Antibody variants against the NURF301 bromodomain

Target, the bromodomain of Drosophila melanogaster nucleosome-remodeling factor subunit NURF301: KLTSNDVEELKNLIKQMQLHKSAWPFMEPVDPKEAPDYYKVIKEPMDLKRMEIKLESNTYTKLSEFIGDMTKIFDNCRYYNPKESSFYKCAEALESYFVQKIKNF

Starting antibody Fv, with VH and VL each numbered sequentially: VH: QVQLVQSGAEVKKPGASVKVSCKASGYTSTRYLINWMRQAPGQGLEWMGWINVKYGPTTYADKFQGRVTFTLDTSISTAYMELSRLRSDDTAVYYCARQKLYRYYLDYWGQGTLVTVSS VL: DVVMTQSPLSLPVTLGQPASISCRSSQSLLGIGGSNYLHWYLQKPGQSPQLLIYLASNRFSGVPDRFSGSGSGTDFTLKISRVEAEDVGVYYCMQSFSDPYTFGQGTKLEIK

In silico complex, binder last:
């Protein structure tokens, strides 16, 4: 379902996501040394770096798999962090941006 | 072992500014927020906000928005809190405290810095 | 802002006896993942605050097991099973569920 042109567009989208002002919490995996409780609570961790690697290795075969991983980033953040925290607010802002970008894909 | 060492006591006149430093030592990591609190004499604790050491974003409590600025000098592992247009009711001990990234409690505190504002 | 209300504000205790401090919040501190964003600090005379209990019930490293925390939602309790002379000071609860982080008024524990 994903063409090589589709994969290139998704690579560009990941770069746009990484440049967004609200992306800073999601750029790389949560460090297990700094947050051992995080991995006890979050069973399917995801971040923008891992998504970029999965795109580059052709791991995504359908758009729904890509959207699913992106959704994990935001859902994990909302699950772990208090609703009024800056981390949670970043997830809300970045998800709104993502939805706007993926709408015409 | 993490330690937070703050700059010494300050005496200021109303209308001036003060800049308090908070130097981190121990294992050097950028995965922290530095929170700032104050405690007026004989009173409780009041949160002022935090700065993210790794990425730089700040959050300021609304009460201090526009008067407080948090900054970093990463070359010396030091965070700063600057409070402007001081008034007598800003007299307090100011504390920095560490919050590990993705945790929501303050595990280690600096020793405190007394700022006295008097005419 | 979330209002944190402690009781009692003054707590005289005989050495070796138990002590209990209550903290109530104006809204629930229970997060979606099941954590309560409520923490307890002790400020000994002349010192900065030190963390005792995080996320309602977890003892911080080096804190004696005579300290325990309990509660969920809006009502929280710190207990000391046997008060020692070194436990003198002001105890604060703090919530970090919502900005700004807010503290209770403090409970001054004294030996009588």
């Amino acid at each position: 379902k994903l063409t090589s042109n589709d994969v290139e567009e998704l690579k560009n989208l990941i770069k746009q996501m990484q440049l967004h002002k609200s992306a800073w919490p999601f750029m790389e995996p949560v460090d297990p040394k700094e947050a051992p409780d995080y991995y006890k609570v979050i069973k399917e961790p995801m971040d923008l770096k891992r998504m970029e690697i999965k795109l580059e290795s052709n791991t995504y075969t359908k758009l729904s798999e890509f959207i699913g991983d992106m959704t994990k980033i935001f859902d994990n953040c909302r699950y772990y962090n208090p609703k009024e925290s800056s981390f949670y607010k970043c997830a809300e802002a970045l998800e709104s941006y993502f939805v706007q970008k993926i709408k015409n894909f | 072992q993490v330690q937070l060492v703050q700059s010494g006591a300050e005496v200021k006149k109303p209308g001036a500014s003060v800049k308090v430093s908070c130097k981190a030592s121990g294992y050097t990591s950028t995965r922290y927020l530095i929170n700032w609190m104050r405690q007026a004499p004989g009173q409780g604790l009041e949160w002022m906000g935090w700065i993210n050491v790794k990425y730089g974003p700040t959050t300021y409590a609304d009460k201090f928005q526009g008067r407080v600025t948090f900054t970093l000098d990463t070359s010396i592992s030091t965070a700063y809190m600057e409070l402007s247009r001081l008034r007598s009711d800003d007299t307090a001990v100011y504390y920095c405290a560490r919050q590990k990234l993705y945790r929501y409690y303050l595990d280690y505190w600096g020793q405190g810095t007394l700022v006295t504002v008097s005419s | 802002d979330v209002v944190m209300t402690q009781s009692p504000l003054s707590l005289p205790v005989t050495l070796g006896q138990p002590a209990s401090i209550s903290c109530r919040s104006s809204q629930s501190l229970l997060g979606i993942g099941g954590s309560n964003y409520l923490h307890w600090y002790l400020q000994k005379p002349g010192q900065s605050p030190q963390l005792l209990i995080y996320l309602a019930s977890n003892r911080f490293s080096g804190v004696p097991d005579r300290f325990s925390g309990s509660g969920s939602g809006t009502d929280f309790t710190l207990k000391i099973s046997r008060v020692e002379a070194e436990d003198v000071g002001v105890y604060y609860c703090m919530q970090s569920f919502s900005d700004p982080y807010t503290f209770g008024q403090g409970t001054k524990l004294e030996i009588k």

Every structure and outcome here is a prediction, and none comes from measurement.

1. Problem: The starting design is the first reference for comparison. What does arginine in place of VL Ser35, in CDR-L1, do? Solution: Predicted affinity rises. Serine has no steady partner, whereas arginine forms a salt bridge with target Asp37, lies against target Tyr80 and hydrogen-bonds to its backbone. Reach and positive charge probably both help. This variant becomes the reference.

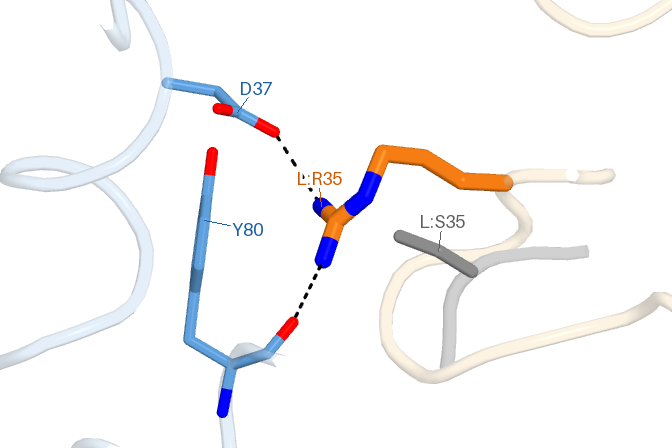
VL Ser35 (old side chain, gray) and arginine (new, orange) are shown with target Asp37 and Tyr80 (blue). Throughout, dashed lines are the polar contacts of just the one model drawn; the discussion ignores those that don't recur across predictions.

2. Problem: What follows from glycine in place of VH Tyr102, in CDR-H3? Solution: Predicted affinity falls sharply, and tyrosine stays. It touches target Val30, Ala35, Tyr80 and Phe87 and hydrogen-bonds to the backbone of target Pro25. The glycine variant cannot be placed reliably on the target, but removing the ring presumably leaves this largely hydrophobic site unfilled.

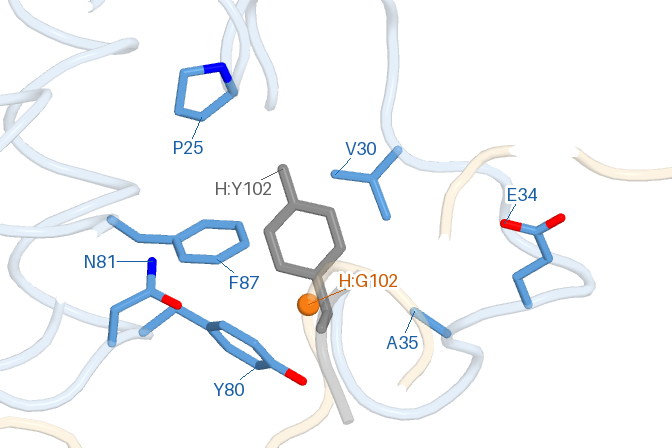
Glycine replaces VH Tyr102, with target residues including Pro25, Val30, Tyr80 and Phe87.

3. Problem: How does tyrosine in place of VH Pro57, in CDR-H2, fare? Solution: The variant is expected to be a weaker binder and is set aside. Tyrosine keeps proline's contact with target Trp24 and adds target Lys21, while VH Tyr102 loses target Ala35. Proline's rigidity may matter more than the added surface.

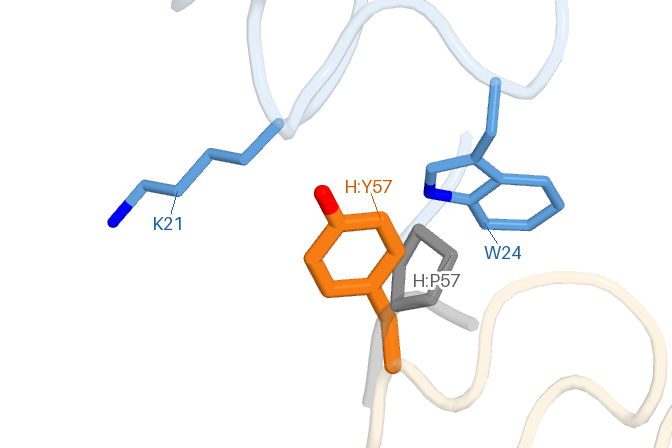
Tyrosine replaces VH Pro57 beside target Lys21 and Trp24.

4. Problem: What is the effect of tyrosine in place of VH Lys54, in CDR-H2? Solution: Predicted affinity falls, so lysine remains. Its salt bridge with target Glu28 becomes a hydrogen bond, probably a poor substitute for paired charges. VH Tyr55 gains a bond to the backbone of target Trp24, but VH Tyr104 leaves target Phe87 and VL Asp99 loses its backbone bond with target Glu84.

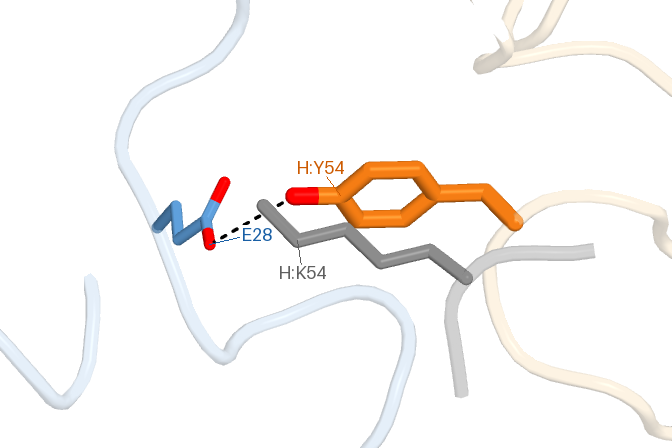
Tyrosine replaces VH Lys54 near target Glu28.

5. Problem: What happens with tryptophan in place of VL Arg35 together with glutamine in place of VL Asp99, in CDR-L3? Solution: A much weaker binder is expected, and neither mutation is kept. In the reference, the arginine engages target Asp37 and Tyr80, and the aspartate hydrogen-bonds to target Glu84 and Ser86. The variant yields no trustworthy bound structure. Losing the salt bridge is a plausible cause, but the two effects cannot be separated.

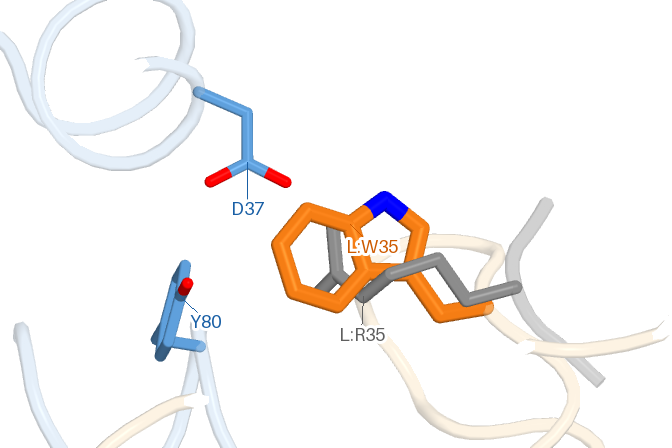
Tryptophan replaces VL Arg35, with target Asp37 and Tyr80 shown.

6. Problem: How does lysine in place of VL Arg35 compare? Solution: Predicted affinity rises, making this the reference. Lysine preserves the salt bridge with target Asp37 and hydrogen-bonds to target Tyr80, which now rests against VL Ile32. The smaller charged group may leave its neighbors more room to fit.

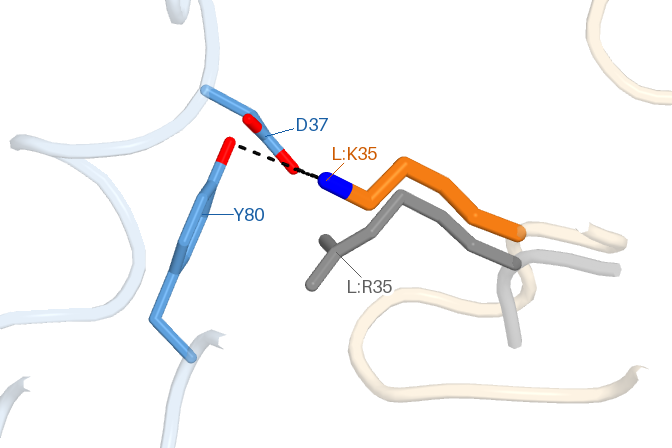
Lysine replaces VL Arg35 beside target Asp37 and Tyr80.

7. Problem: What does asparagine in place of VL Lys35 do? Solution: Predicted affinity falls steeply, and lysine stays. Asparagine hydrogen-bonds to target Asp37, but the salt bridge and the bond to target Tyr80 disappear. A short, neutral side chain seems a poor match here, despite new VH contacts with target Pro29, Glu34 and Asn81.

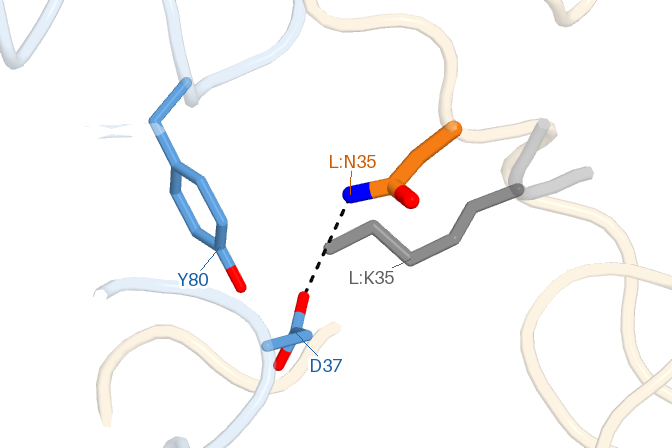
Asparagine replaces VL Lys35 near target Asp37 and Tyr80.

8. Problem: What comes of asparagine in place of VH Trp50, in CDR-H2? Solution: This variant is expected to be a weaker binder and is dropped. Tryptophan spans target Trp24 and Ser86, while asparagine makes no lasting contact. The lost packing probably outweighs a new salt bridge between VL Asp99 and target Lys89.

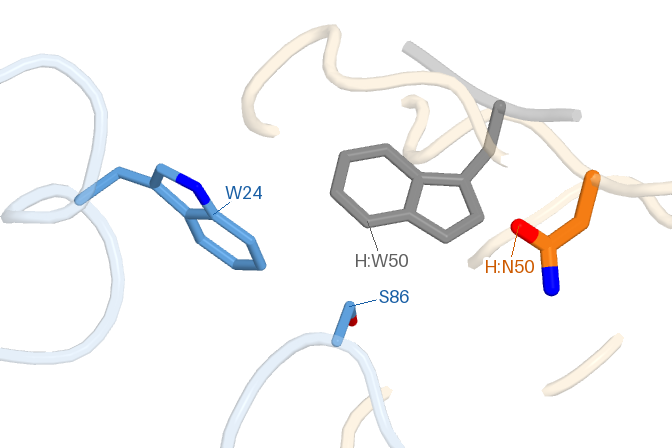
Asparagine replaces VH Trp50, with target Trp24 and Ser86 shown.

9. Problem: How does lysine in place of VH Asn52, in CDR-H2, fare? Solution: Predicted affinity falls a long way, leaving the reference unchanged. Both side chains lie against target Trp24. VH Tyr55 loses its hydrogen bond to target Glu28, but CDR-H3 gains contacts, so the size of the fall is not clearly explained. A positive charge near VH Lys54 may be unfavorable.

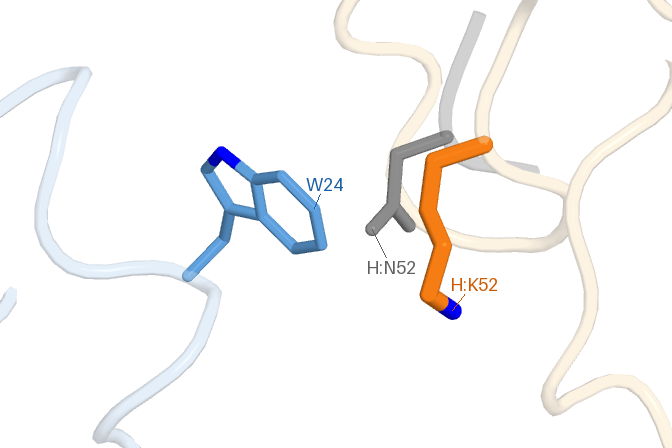
Lysine replaces VH Asn52 beside target Trp24.

10. Problem: What results from tyrosine in place of VL Lys35? Solution: The variant is expected to be a far weaker binder, so lysine remains. Tyrosine touches and hydrogen-bonds to target Asp37, but lacks lysine's salt bridge and its bond to target Tyr80. Reaching the aspartate without a positive charge appears insufficient.

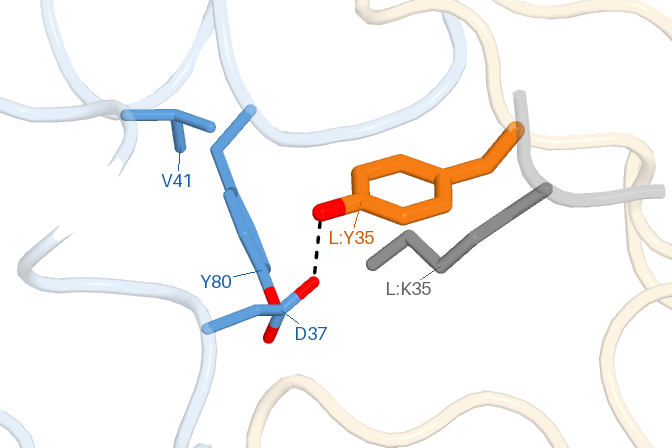
Tyrosine replaces VL Lys35 among target Asp37, Val41 and Tyr80.

11. Problem: What does serine in place of VL Ile32, in CDR-L1, do? Solution: Predicted affinity falls, and isoleucine is retained. It nestles against target Tyr79 and Tyr80, whereas serine only hydrogen-bonds to the backbone of the former. These aromatic residues seem to prefer a nonpolar partner at this position.

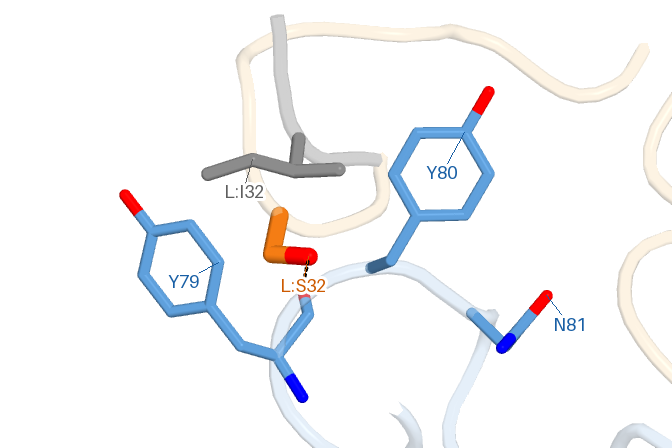
Serine replaces VL Ile32 near target Tyr79, Tyr80 and Asn81.

12. Problem: How does tyrosine in place of VL Phe97, in CDR-L3, compare? Solution: It is expected to give a stronger binder, which becomes the reference. The ring still meets target Pro82 and now also touches target Glu84, and a backbone-to-backbone hydrogen bond forms with target Ser85. That bond does not involve the added hydroxyl, so the benefit may lie in how the loop settles.

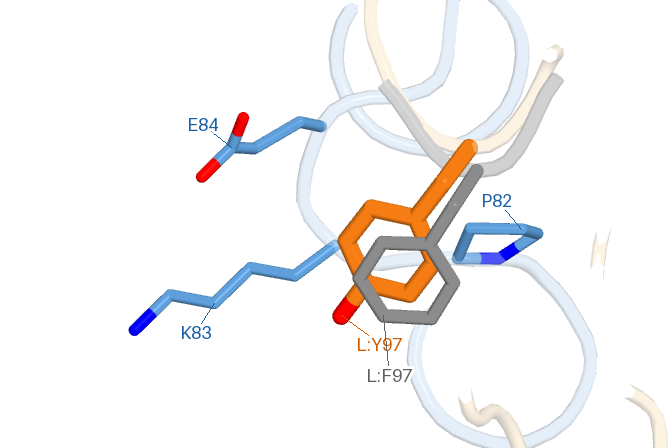
Tyrosine replaces VL Phe97 beside target Pro82, Lys83 and Glu84.

13. Problem: What happens with phenylalanine in place of both VH Leu101 and VH Tyr102, in CDR-H3? Solution: Predicted affinity is about level, and the reference stands. VH Phe101 keeps target Trp24 but loses target Phe87. VH Phe102 keeps target Val30 and Phe87, giving up tyrosine's other contacts, including the hydrogen bond to target Pro25. The ring may matter more than the hydroxyl, although the mutations could offset each other.

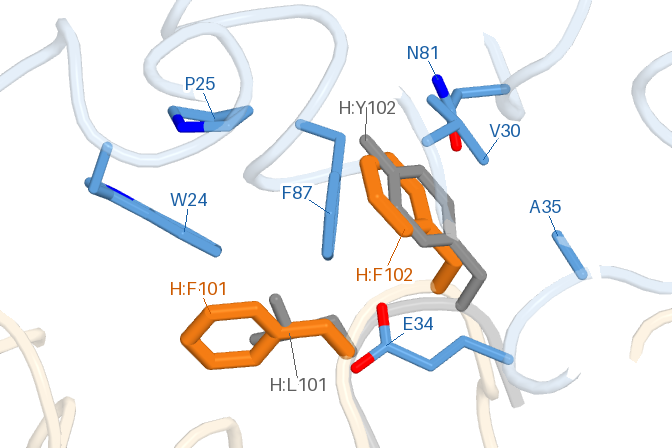
Phenylalanines replace VH Leu101 and Tyr102 among target residues including Trp24, Pro25, Val30 and Phe87.

14. Problem: What follows from valine in place of VL Lys35? Solution: Predicted affinity falls markedly, and the mutation is discarded. Lysine's bonds to target Asp37 and Tyr80 vanish, and valine finds no stable partner. It is probably too short and too nonpolar for this site.

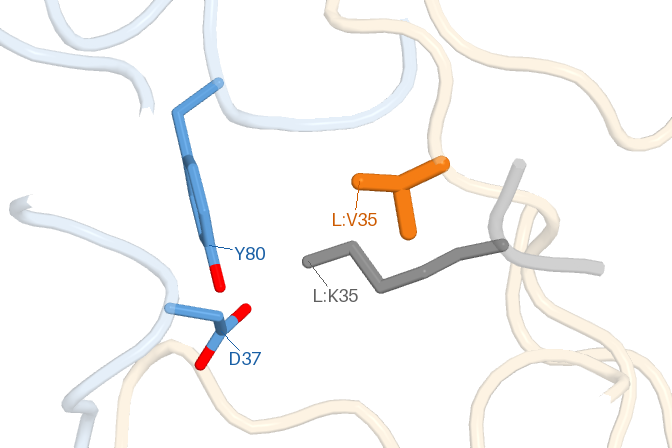
Valine replaces VL Lys35, with target Asp37 and Tyr80 shown.

15. Problem: What is the effect of threonine in place of VL Gly33, in CDR-L1? Solution: Predicted affinity rises, and this variant takes over as the reference. Glycine has no consistent contact, while threonine sits against target Tyr79 and Tyr80. VL Ile32 loses touch with the latter, but the added side chain probably covers the aromatic pair better overall.

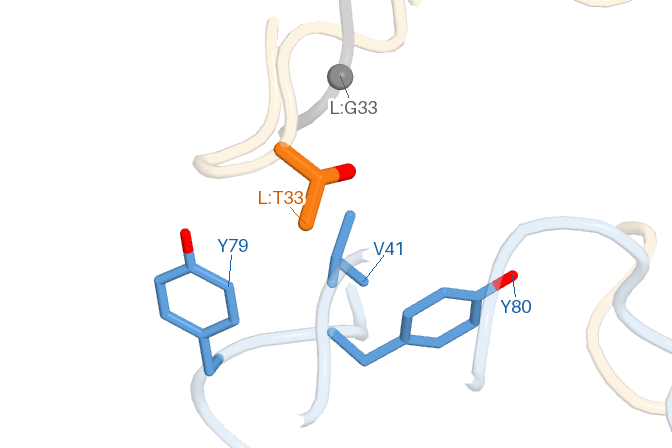
Threonine replaces VL Gly33 near target Val41, Tyr79 and Tyr80.

16. Problem: How does glutamate in place of VL Asp99, in CDR-L3, fare? Solution: Predicted affinity is essentially unchanged, so aspartate stays. Glutamate keeps the hydrogen bond to target Ser86 but loses the backbone bond with target Glu84. The position appears to tolerate either acidic side chain.

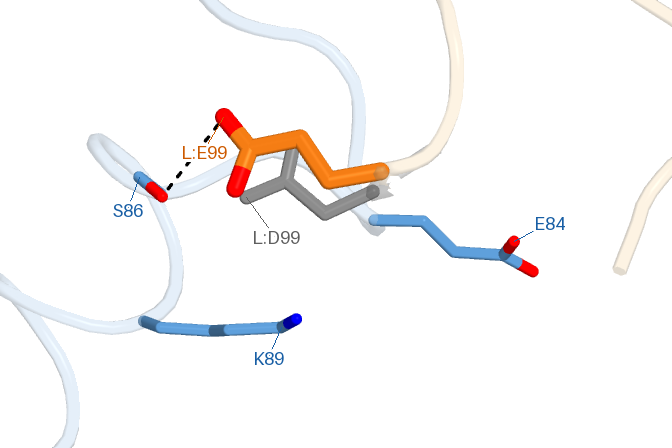
Glutamate replaces VL Asp99 near target Glu84, Ser86 and Lys89.

17. Problem: What comes of glutamate in place of VH Asn52 together with leucine in place of VH Lys100, in CDR-H3? Solution: The variant is expected to be a stronger binder, and both mutations are kept. Glutamate rests against target Trp24, which asparagine only grazes in the reference. Leucine brushes target Lys33 and Glu34, where lysine has no steady contact. VH Arg31 gains hydrogen bonds with target Trp24, Pro25 and Glu34, while VH Arg103 and Tyr104 lose some contacts. This rearrangement may explain the gain, but neither mutation can be credited alone.

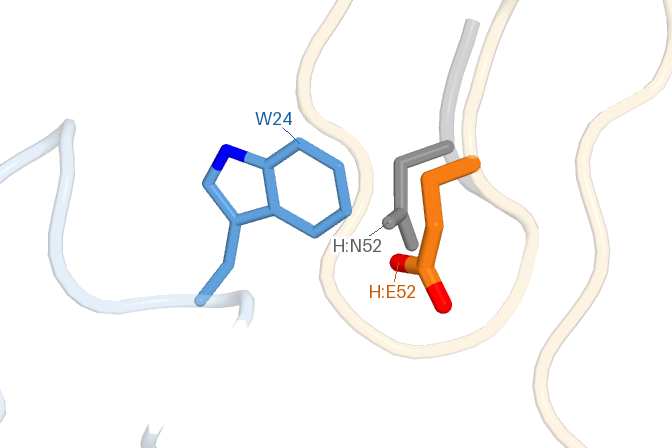
Glutamate replaces VH Asn52 beside target Trp24.

The best design overall carries VH Glu52 and Leu100 with VL Thr33, Lys35 and Tyr97, and is expected to be a far stronger binder than the start. Its interface is modelled with confidence.

Its sequence: VH: QVQLVQSGAEVKKPGASVKVSCKASGYTSTRYLINWMRQAPGQGLEWMGWIEVKYGPTTYADKFQGRVTFTLDTSISTAYMELSRLRSDDTAVYYCARQLLYRYYLDYWGQGTLVTVSS VL: DVVMTQSPLSLPVTLGQPASISCRSSQSLLGITGKNYLHWYLQKPGQSPQLLIYLASNRFSGVPDRFSGSGSGTDFTLKISRVEAEDVGVYYCMQSYSDPYTFGQGTKLEIK

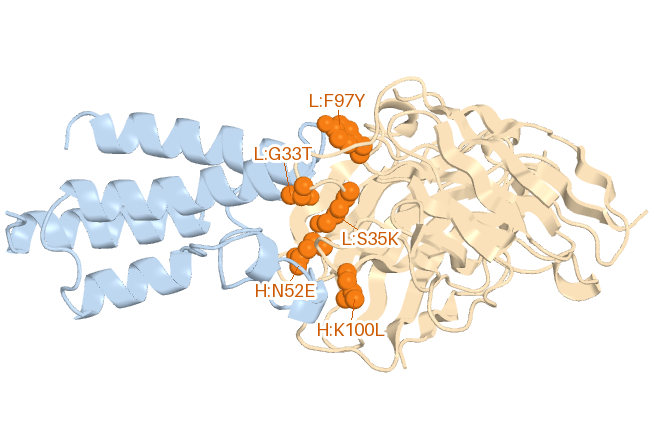
The whole final complex shows the target in pale blue, the antibody in pale orange and side chains that differ from the start as orange spheres.

On VL, the predictions favor a long, positive side chain at position 35 facing target Asp37, with lysine ahead of arginine. They also favor VL Ile32 and Thr33 against the patch formed by target Tyr79 and Tyr80, and VL Tyr97 against target Pro82 and Glu84. Either aspartate or glutamate serves at VL position 99.

On VH, they favor an aromatic ring at position 102 against target Val30 and Phe87, VH Trp50 and Pro57 around target Trp24, and VH Lys54 paired with target Glu28. VH Glu52 and Leu100 are supported only as a pair. The predictions argue against neutral residues at VL position 35, lysine at VH position 52 and tyrosine at VH position 54 or 57, and against small replacements for VH Trp50, VH Tyr102 or VL Ile32.